The target was UPF0213 protein C7433_102344.

Target sequence: MSQHWQLYLIKTAAGLLYTGITTDVTRRLAQHECGRGARALRGKGPLALVYACAAGDRAQASRLEYQVKQLPRQRKLQLVAEQPQSLETWLSAVR

Starting nanobody, numbered sequentially along the chain: QLQLVESGGGLVQAGGSMRLSCAASGSIIGYVVGWHRQAPGKQRELVAAIIGGLTSYDDSVKGRFTISRDNTKNTVYLQMNSLKVEDTAVYYCARGSGLFGGYDYWGQGTQVTVSS

All structures and binding outcomes here were computed, and none was checked by experiment.

Step 1 made the swaps G30->P + G98->S, in the binder's CDR1 and CDR3. According to the prediction, this variant bound better than the starting design. G30 had grazed target L49, V50, V80 and Q83. P30 made no steady contact, but its neighbour Y31 now packed against target V50, V80 and Q83. S98 kept a light touch on target L29 and added one on L49. Proline may have stiffened CDR1 in a useful shape, though neither swap was tested alone. Both were carried forward.

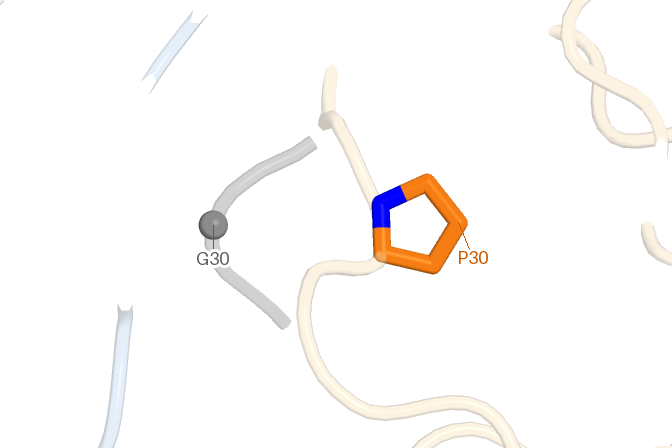
G30->P with the old binder laid onto the new pose, the old side chain gray and the new orange; target residues, blue in close-ups, were too distant to draw. Here and below, any dashes link polar atoms that lie close in one sampled model; some don't hold up in repeat predictions, and the text doesn't count them.

Step 2 made G52->R in CDR2, and predicted binding fell far below that of the best design so far. G52 had hydrogen-bonded through its backbone to target Q83, whereas the variant had no reliable pose. There was probably no room for a long side chain.

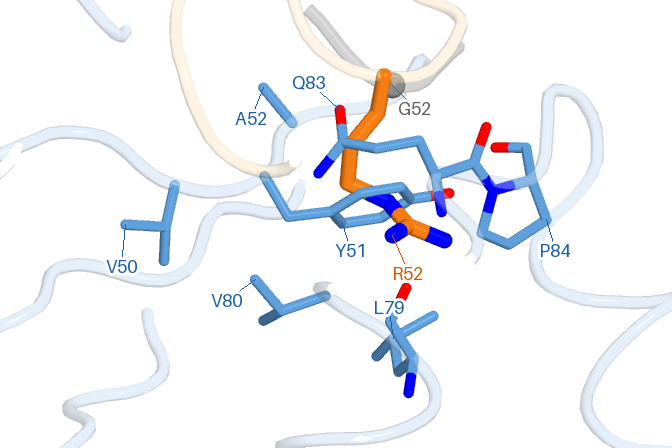
G52->R laid onto the earlier pose, near target V50, Y51, A52 and Q83.

Bearing Y31->L + S98->I in step 3, the binder was predicted to bind much less strongly. Y31 had covered target V50, V80 and Q83, while L31 lay against L49 and V50. I98 packed against target L29 and A48, closer than serine's light touch. The pose shifted: binder L54 reached target A54 and binder L99 reached target E33, but binder I51 left target L49, V50 and Y51. Losing that hydrophobic patch plausibly outweighed the gains.

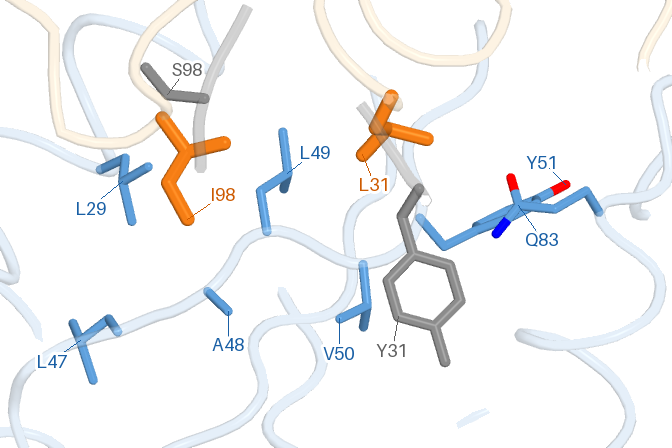
Y31->L + S98->I with target L29, A48, L49, V50 and Q83.

In step 4, the CDR2 variant L54->S was modelled as a far weaker binder than the best design so far. Leucine had rested against target Q6 and A52, and with serine no dependable complex emerged. A small polar group presumably could not cover that strand surface.

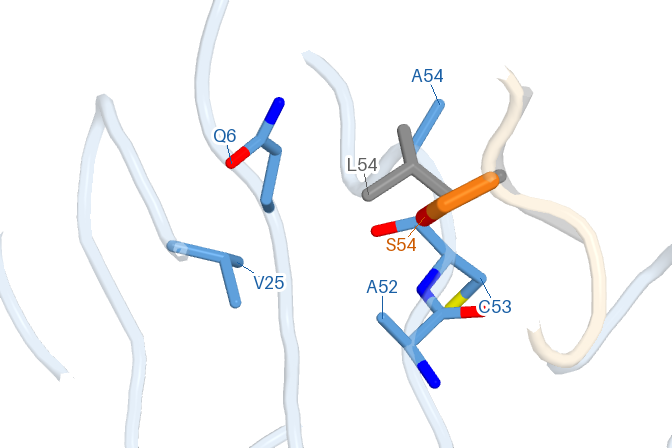
L54->S laid onto the earlier pose, near target Q6, V25, A52 and C53.

Step 5 set I29->M + I51->W against the best design so far, and predicted binding was far worse. In CDR1, I29 had only brushed target A81, whereas I51 in CDR2 had sat on target L49, V50 and Y51. The variant could not be placed with confidence. Crowding by the bulky tryptophan seemed the likelier cause, but methionine could not be ruled out.

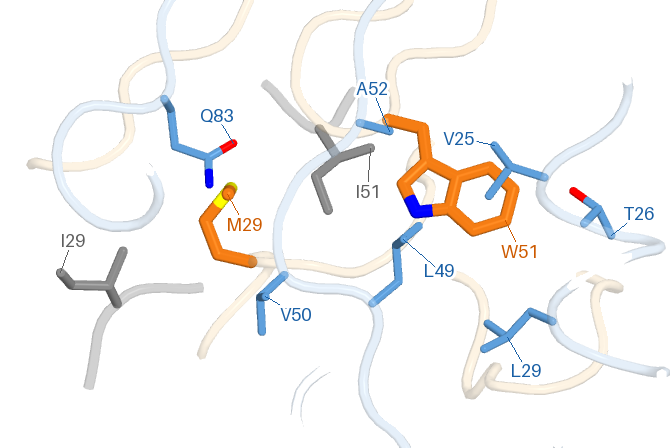
I29->M + I51->W with target V25, L49, V50, A52 and Q83.

Step 6 tried I51->V + L99->V, which according to the prediction bound about as well as the best design so far. V51 kept target L49 and Y51 but let go of V50. In CDR3, V99 skimmed target T26 and L49 as leucine had. Slightly smaller aliphatic side chains appeared tolerable, but the swaps were not kept.

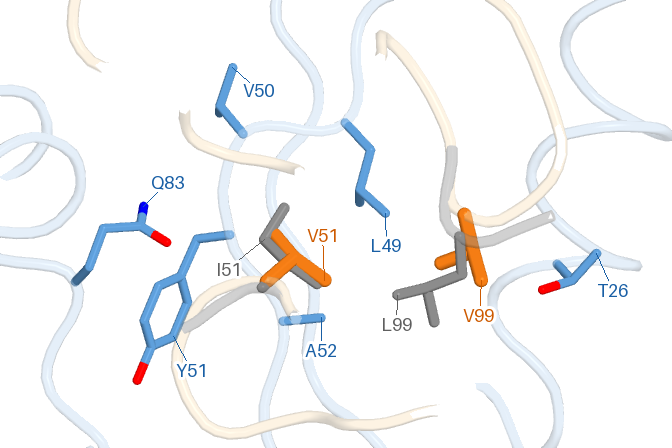
I51->V + L99->V with target T26, L49, V50 and Y51.

With Y31->G + G52->L in step 7, computed binding dropped steeply. No trustworthy pose replaced the one in which Y31 lay on target V50, V80 and Q83 and the binder's G52 backbone bonded to Q83. Removing the aromatic ring, crowding position 52, or both could have been responsible.

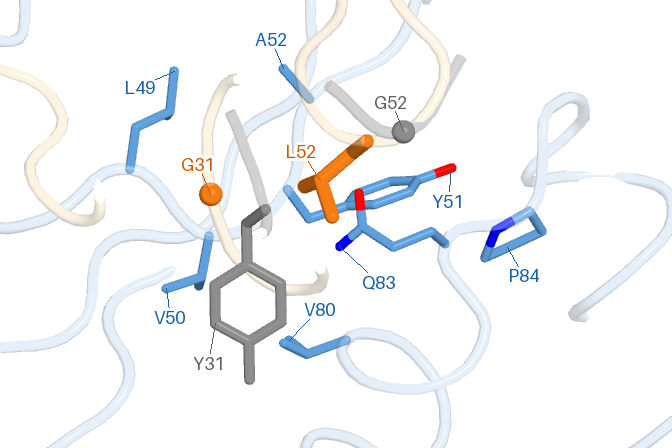
Y31->G + G52->L laid onto the earlier pose, near target V50, V80 and Q83.

Carrying G53->H in CDR2, the binder of step 8 was expected to bind far less strongly. G53 had formed a backbone-to-backbone hydrogen bond with target A52, as paired strands do, and the variant found no convincing pose. Glycine may have allowed a close approach or a backbone shape that histidine could not.

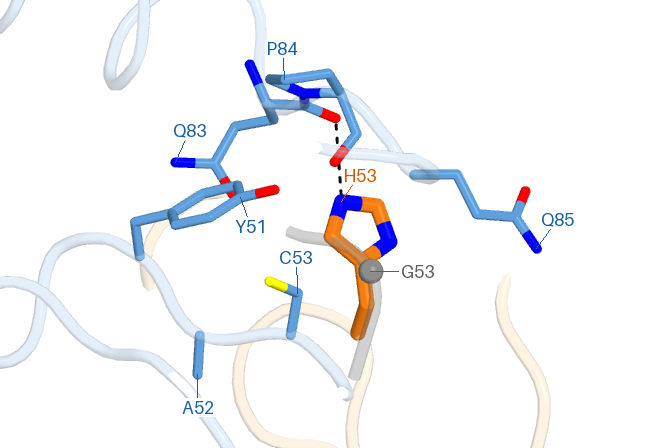
G53->H with target Y51, A52, C53 and Q85.

In step 9, the CDR3 variant G101->Y was a stronger predicted binder than the best design so far. Glycine had made no lasting contact, while tyrosine packed against T26 on a target helix. CDR1 also rearranged: binder P30 took over target V50 and V80, and binder I29 took Q83, all from Y31. The ring probably helped by covering more of the helix, though the rearrangement may have contributed. The swap was carried forward.

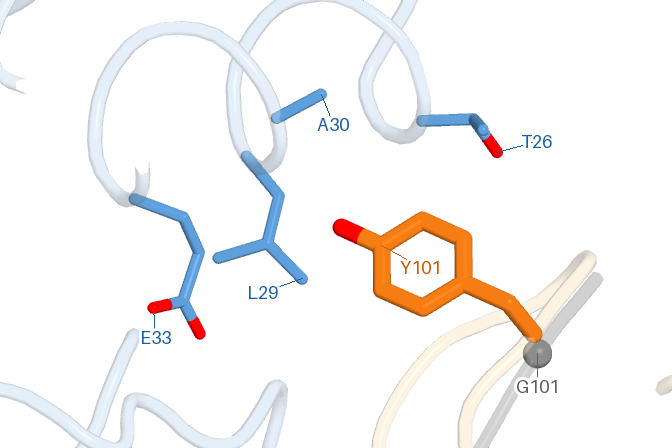
G101->Y with target T26, L29, A30 and E33.

Step 10 compared G53->P + L99->M with the best design so far, and the prediction was far worse. G53 had bonded to the target A52 backbone and binder L99 had grazed target T26 and L49, but the variant's placement was uncertain. Proline lacks an amide hydrogen and restricts the backbone, so it may have disrupted strand pairing. Methionine's share was not isolated.

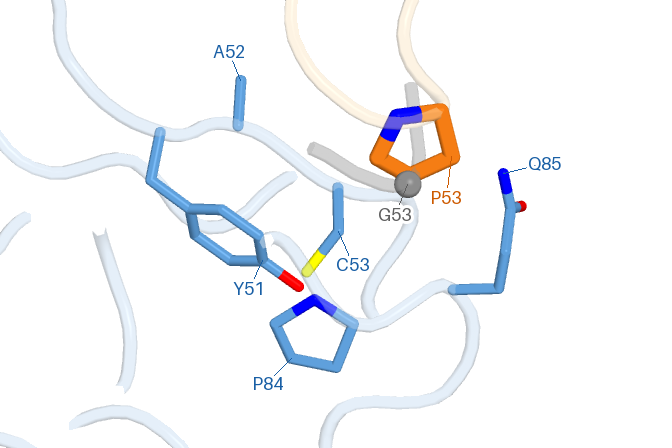
G53->P with target Y51, A52, C53, P84 and Q85.

Step 11 tested G53->R alone. According to the prediction, it bound far worse than the best design so far. The backbone pairing with target A52 gave way to an unreliable pose, again suggesting that this position had little tolerance for a side chain.

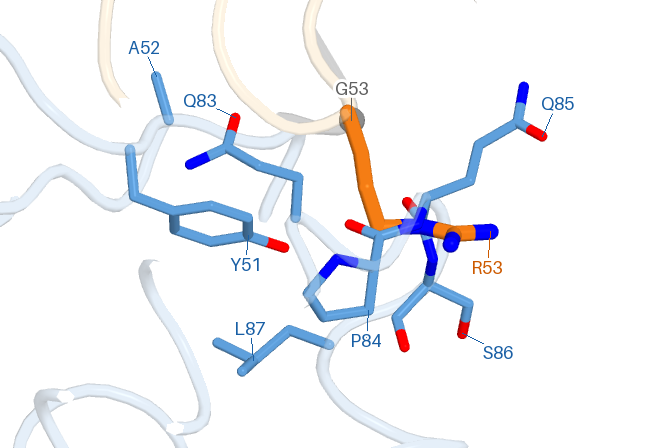
G53->R laid onto the earlier pose, near target Y51, A52, P84 and Q85.

When step 12 made Y101->R, modelled binding went down. Arginine traded the tyrosine's packing on target T26 for a salt bridge with target E33, and binder F100 settled against T26. Surface charge pairs compete with water, so this one may have been worth less than the ring's packing. Y101 stayed.

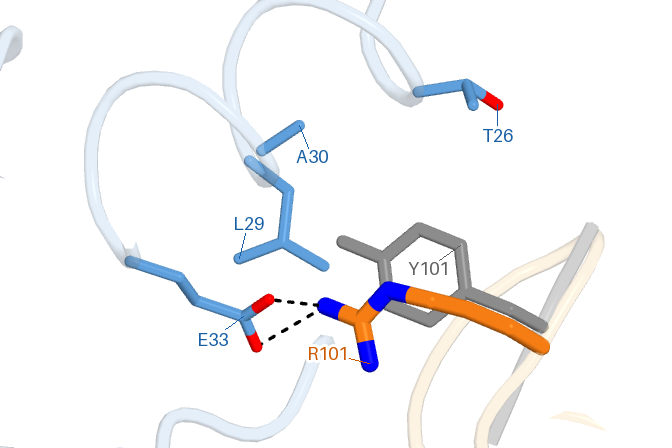
Y101->R with target T26, L29, A30 and E33.

Bearing G52->I in step 13, the binder was predicted to bind much more weakly. Glycine's backbone had bonded to target Q83, but isoleucine gave no credible pose. Arginine and, in a pair, leucine had fared likewise, which pointed to space or backbone geometry more than charge.

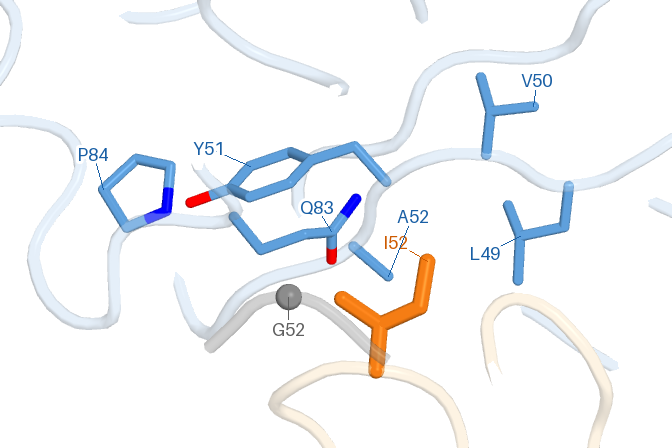
G52->I with target V50, Y51, A52 and Q83.

In step 14, the CDR3 variant F100->R was computed to be a stronger binder than the best design so far. Phenylalanine had only skimmed target T26, whereas arginine packed against it, and binder I29 lost target Q83. A flexible chain with a charged tip may have suited this polar spot. Target D24 lay nearby, but no salt bridge was seen. The swap was carried forward.

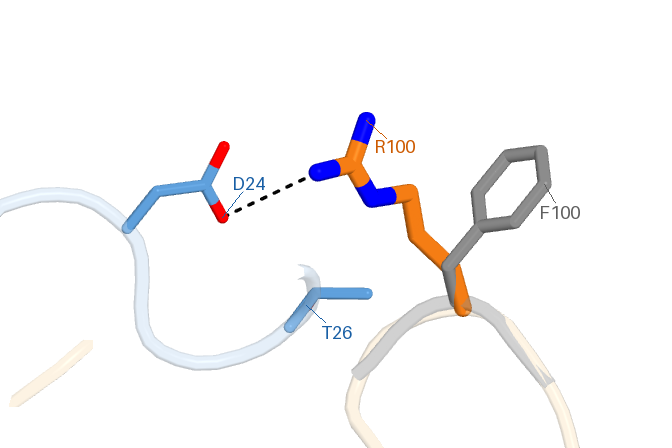
F100->R with target D24 and T26.

Step 15 set G53->S + L54->F against the best design so far, and predicted binding was far worse. Both positions kept their backbone bonds to target A52. F54 covered target Q6, A52 and C53 as leucine had, and binder S53 added target Q85, so the local contacts did not explain the drop. Farther away, binder Y101 lost its packing on target T26 and a hydrogen bond it had by then formed to the target A30 backbone. Extra bulk in CDR2 may have eased CDR3 off the helix.

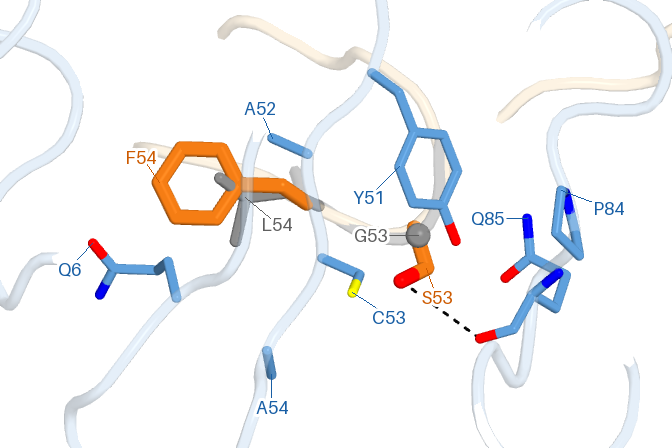
G53->S + L54->F with target Q6, A52, C53 and Q85.

Step 16 tried L99->G, which according to the prediction bound far worse than the best design so far. Leucine had made only glancing contact with target V25, T26 and L49, yet the variant had no dependable pose. Those contacts hardly explained the loss; perhaps glycine left CDR3 too flexible.

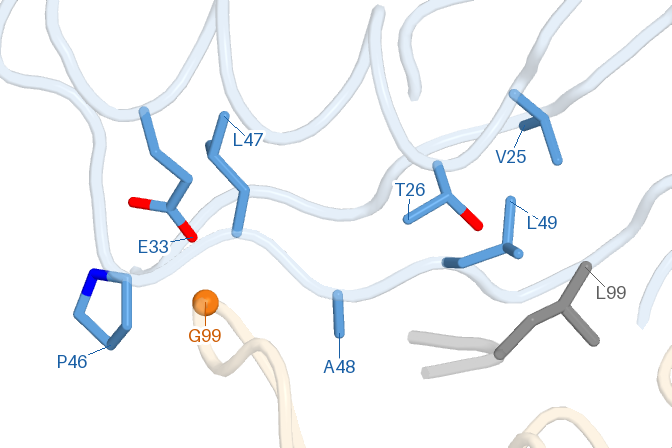
L99->G laid onto the earlier pose, near target V25, T26 and L49.

With T55->A in step 17, predicted binding stayed about level. Neither residue at this CDR2 position held a steady target contact, suggesting that the hydroxyl was dispensable. Binder Y101 lost its packing on target T26 at no evident cost. The swap was not kept.

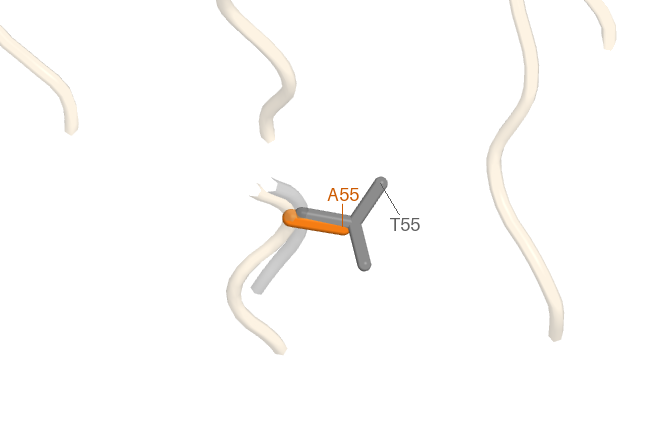
T55->A, with no target residue close enough to draw.

Carrying S98->N in step 18, the binder was expected to bind with roughly unchanged strength. Serine had brushed target T26 and L29. Asparagine packed against L29, while binder Y101 lost its bond to the target A30 backbone. Gain and loss may have cancelled, and S98 stayed.

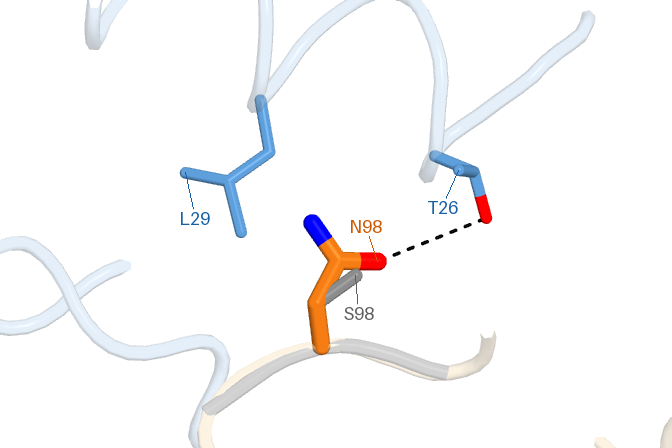
S98->N with target T26 and L29.

In step 19, the L99->R variant was modelled as a far weaker binder than the best design so far. Leucine's light contacts with target V25, T26 and L49 gave way to an uncertain pose. Since valine had been tolerated in a pair and glycine alone had not, the site seemed to need a nonpolar side chain, perhaps to support the loop.

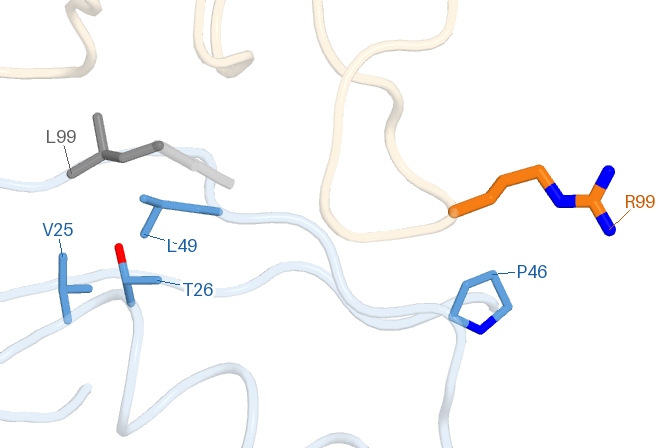
L99->R laid onto the earlier pose, near target V25, T26, P46 and L49.

The best design overall came from step 14 and carried G30->P + G98->S + F100->R + G101->Y. It was predicted to bind far better than the start, with a confidently modelled interface.

Final sequence: QLQLVESGGGLVQAGGSMRLSCAASGSIIPYVVGWHRQAPGKQRELVAAIIGGLTSYDDSVKGRFTISRDNTKNTVYLQMNSLKVEDTAVYYCARGSSLRYGYDYWGQGTQVTVSS

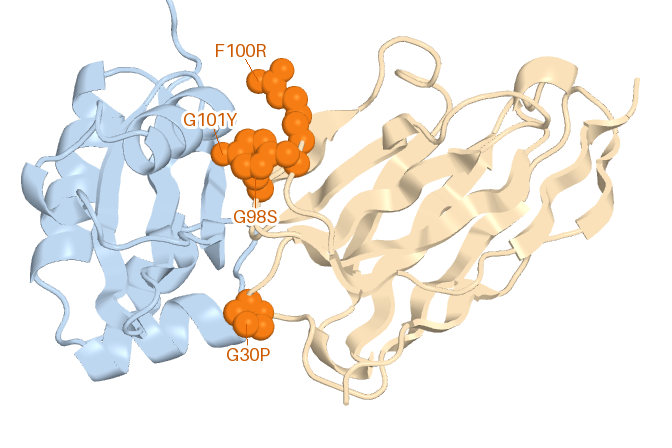
The whole final complex, with the target pale blue, the binder pale orange and the side chains that differ from the start as orange spheres.

The predictions favored a CDR2 fitted closely to the target strand from L49 to C53. That meant glycines at binder positions 52 and 53, whose backbones bonded to target Q83 and A52 respectively, a modest aliphatic residue at 51 over target L49 to Y51, and leucine at 54 against target Q6, A52 and C53. Binder V32 and S97, never varied, also held target L49. Around this core, the favored binder had proline at 30 on target V50 and V80, a branched nonpolar residue at 99, and arginine at 100 and tyrosine at 101 against target T26. Binder positions 55 and 98 allowed some latitude. The predictions argued against replacing either CDR2 glycine, against serine at 54, glycine or arginine at 99, and trading the ring at 101 for a salt bridge. Large aromatics at 51 or 54 and replacements of binder Y31 also looked unfavorable, though these were seen only in paired swaps.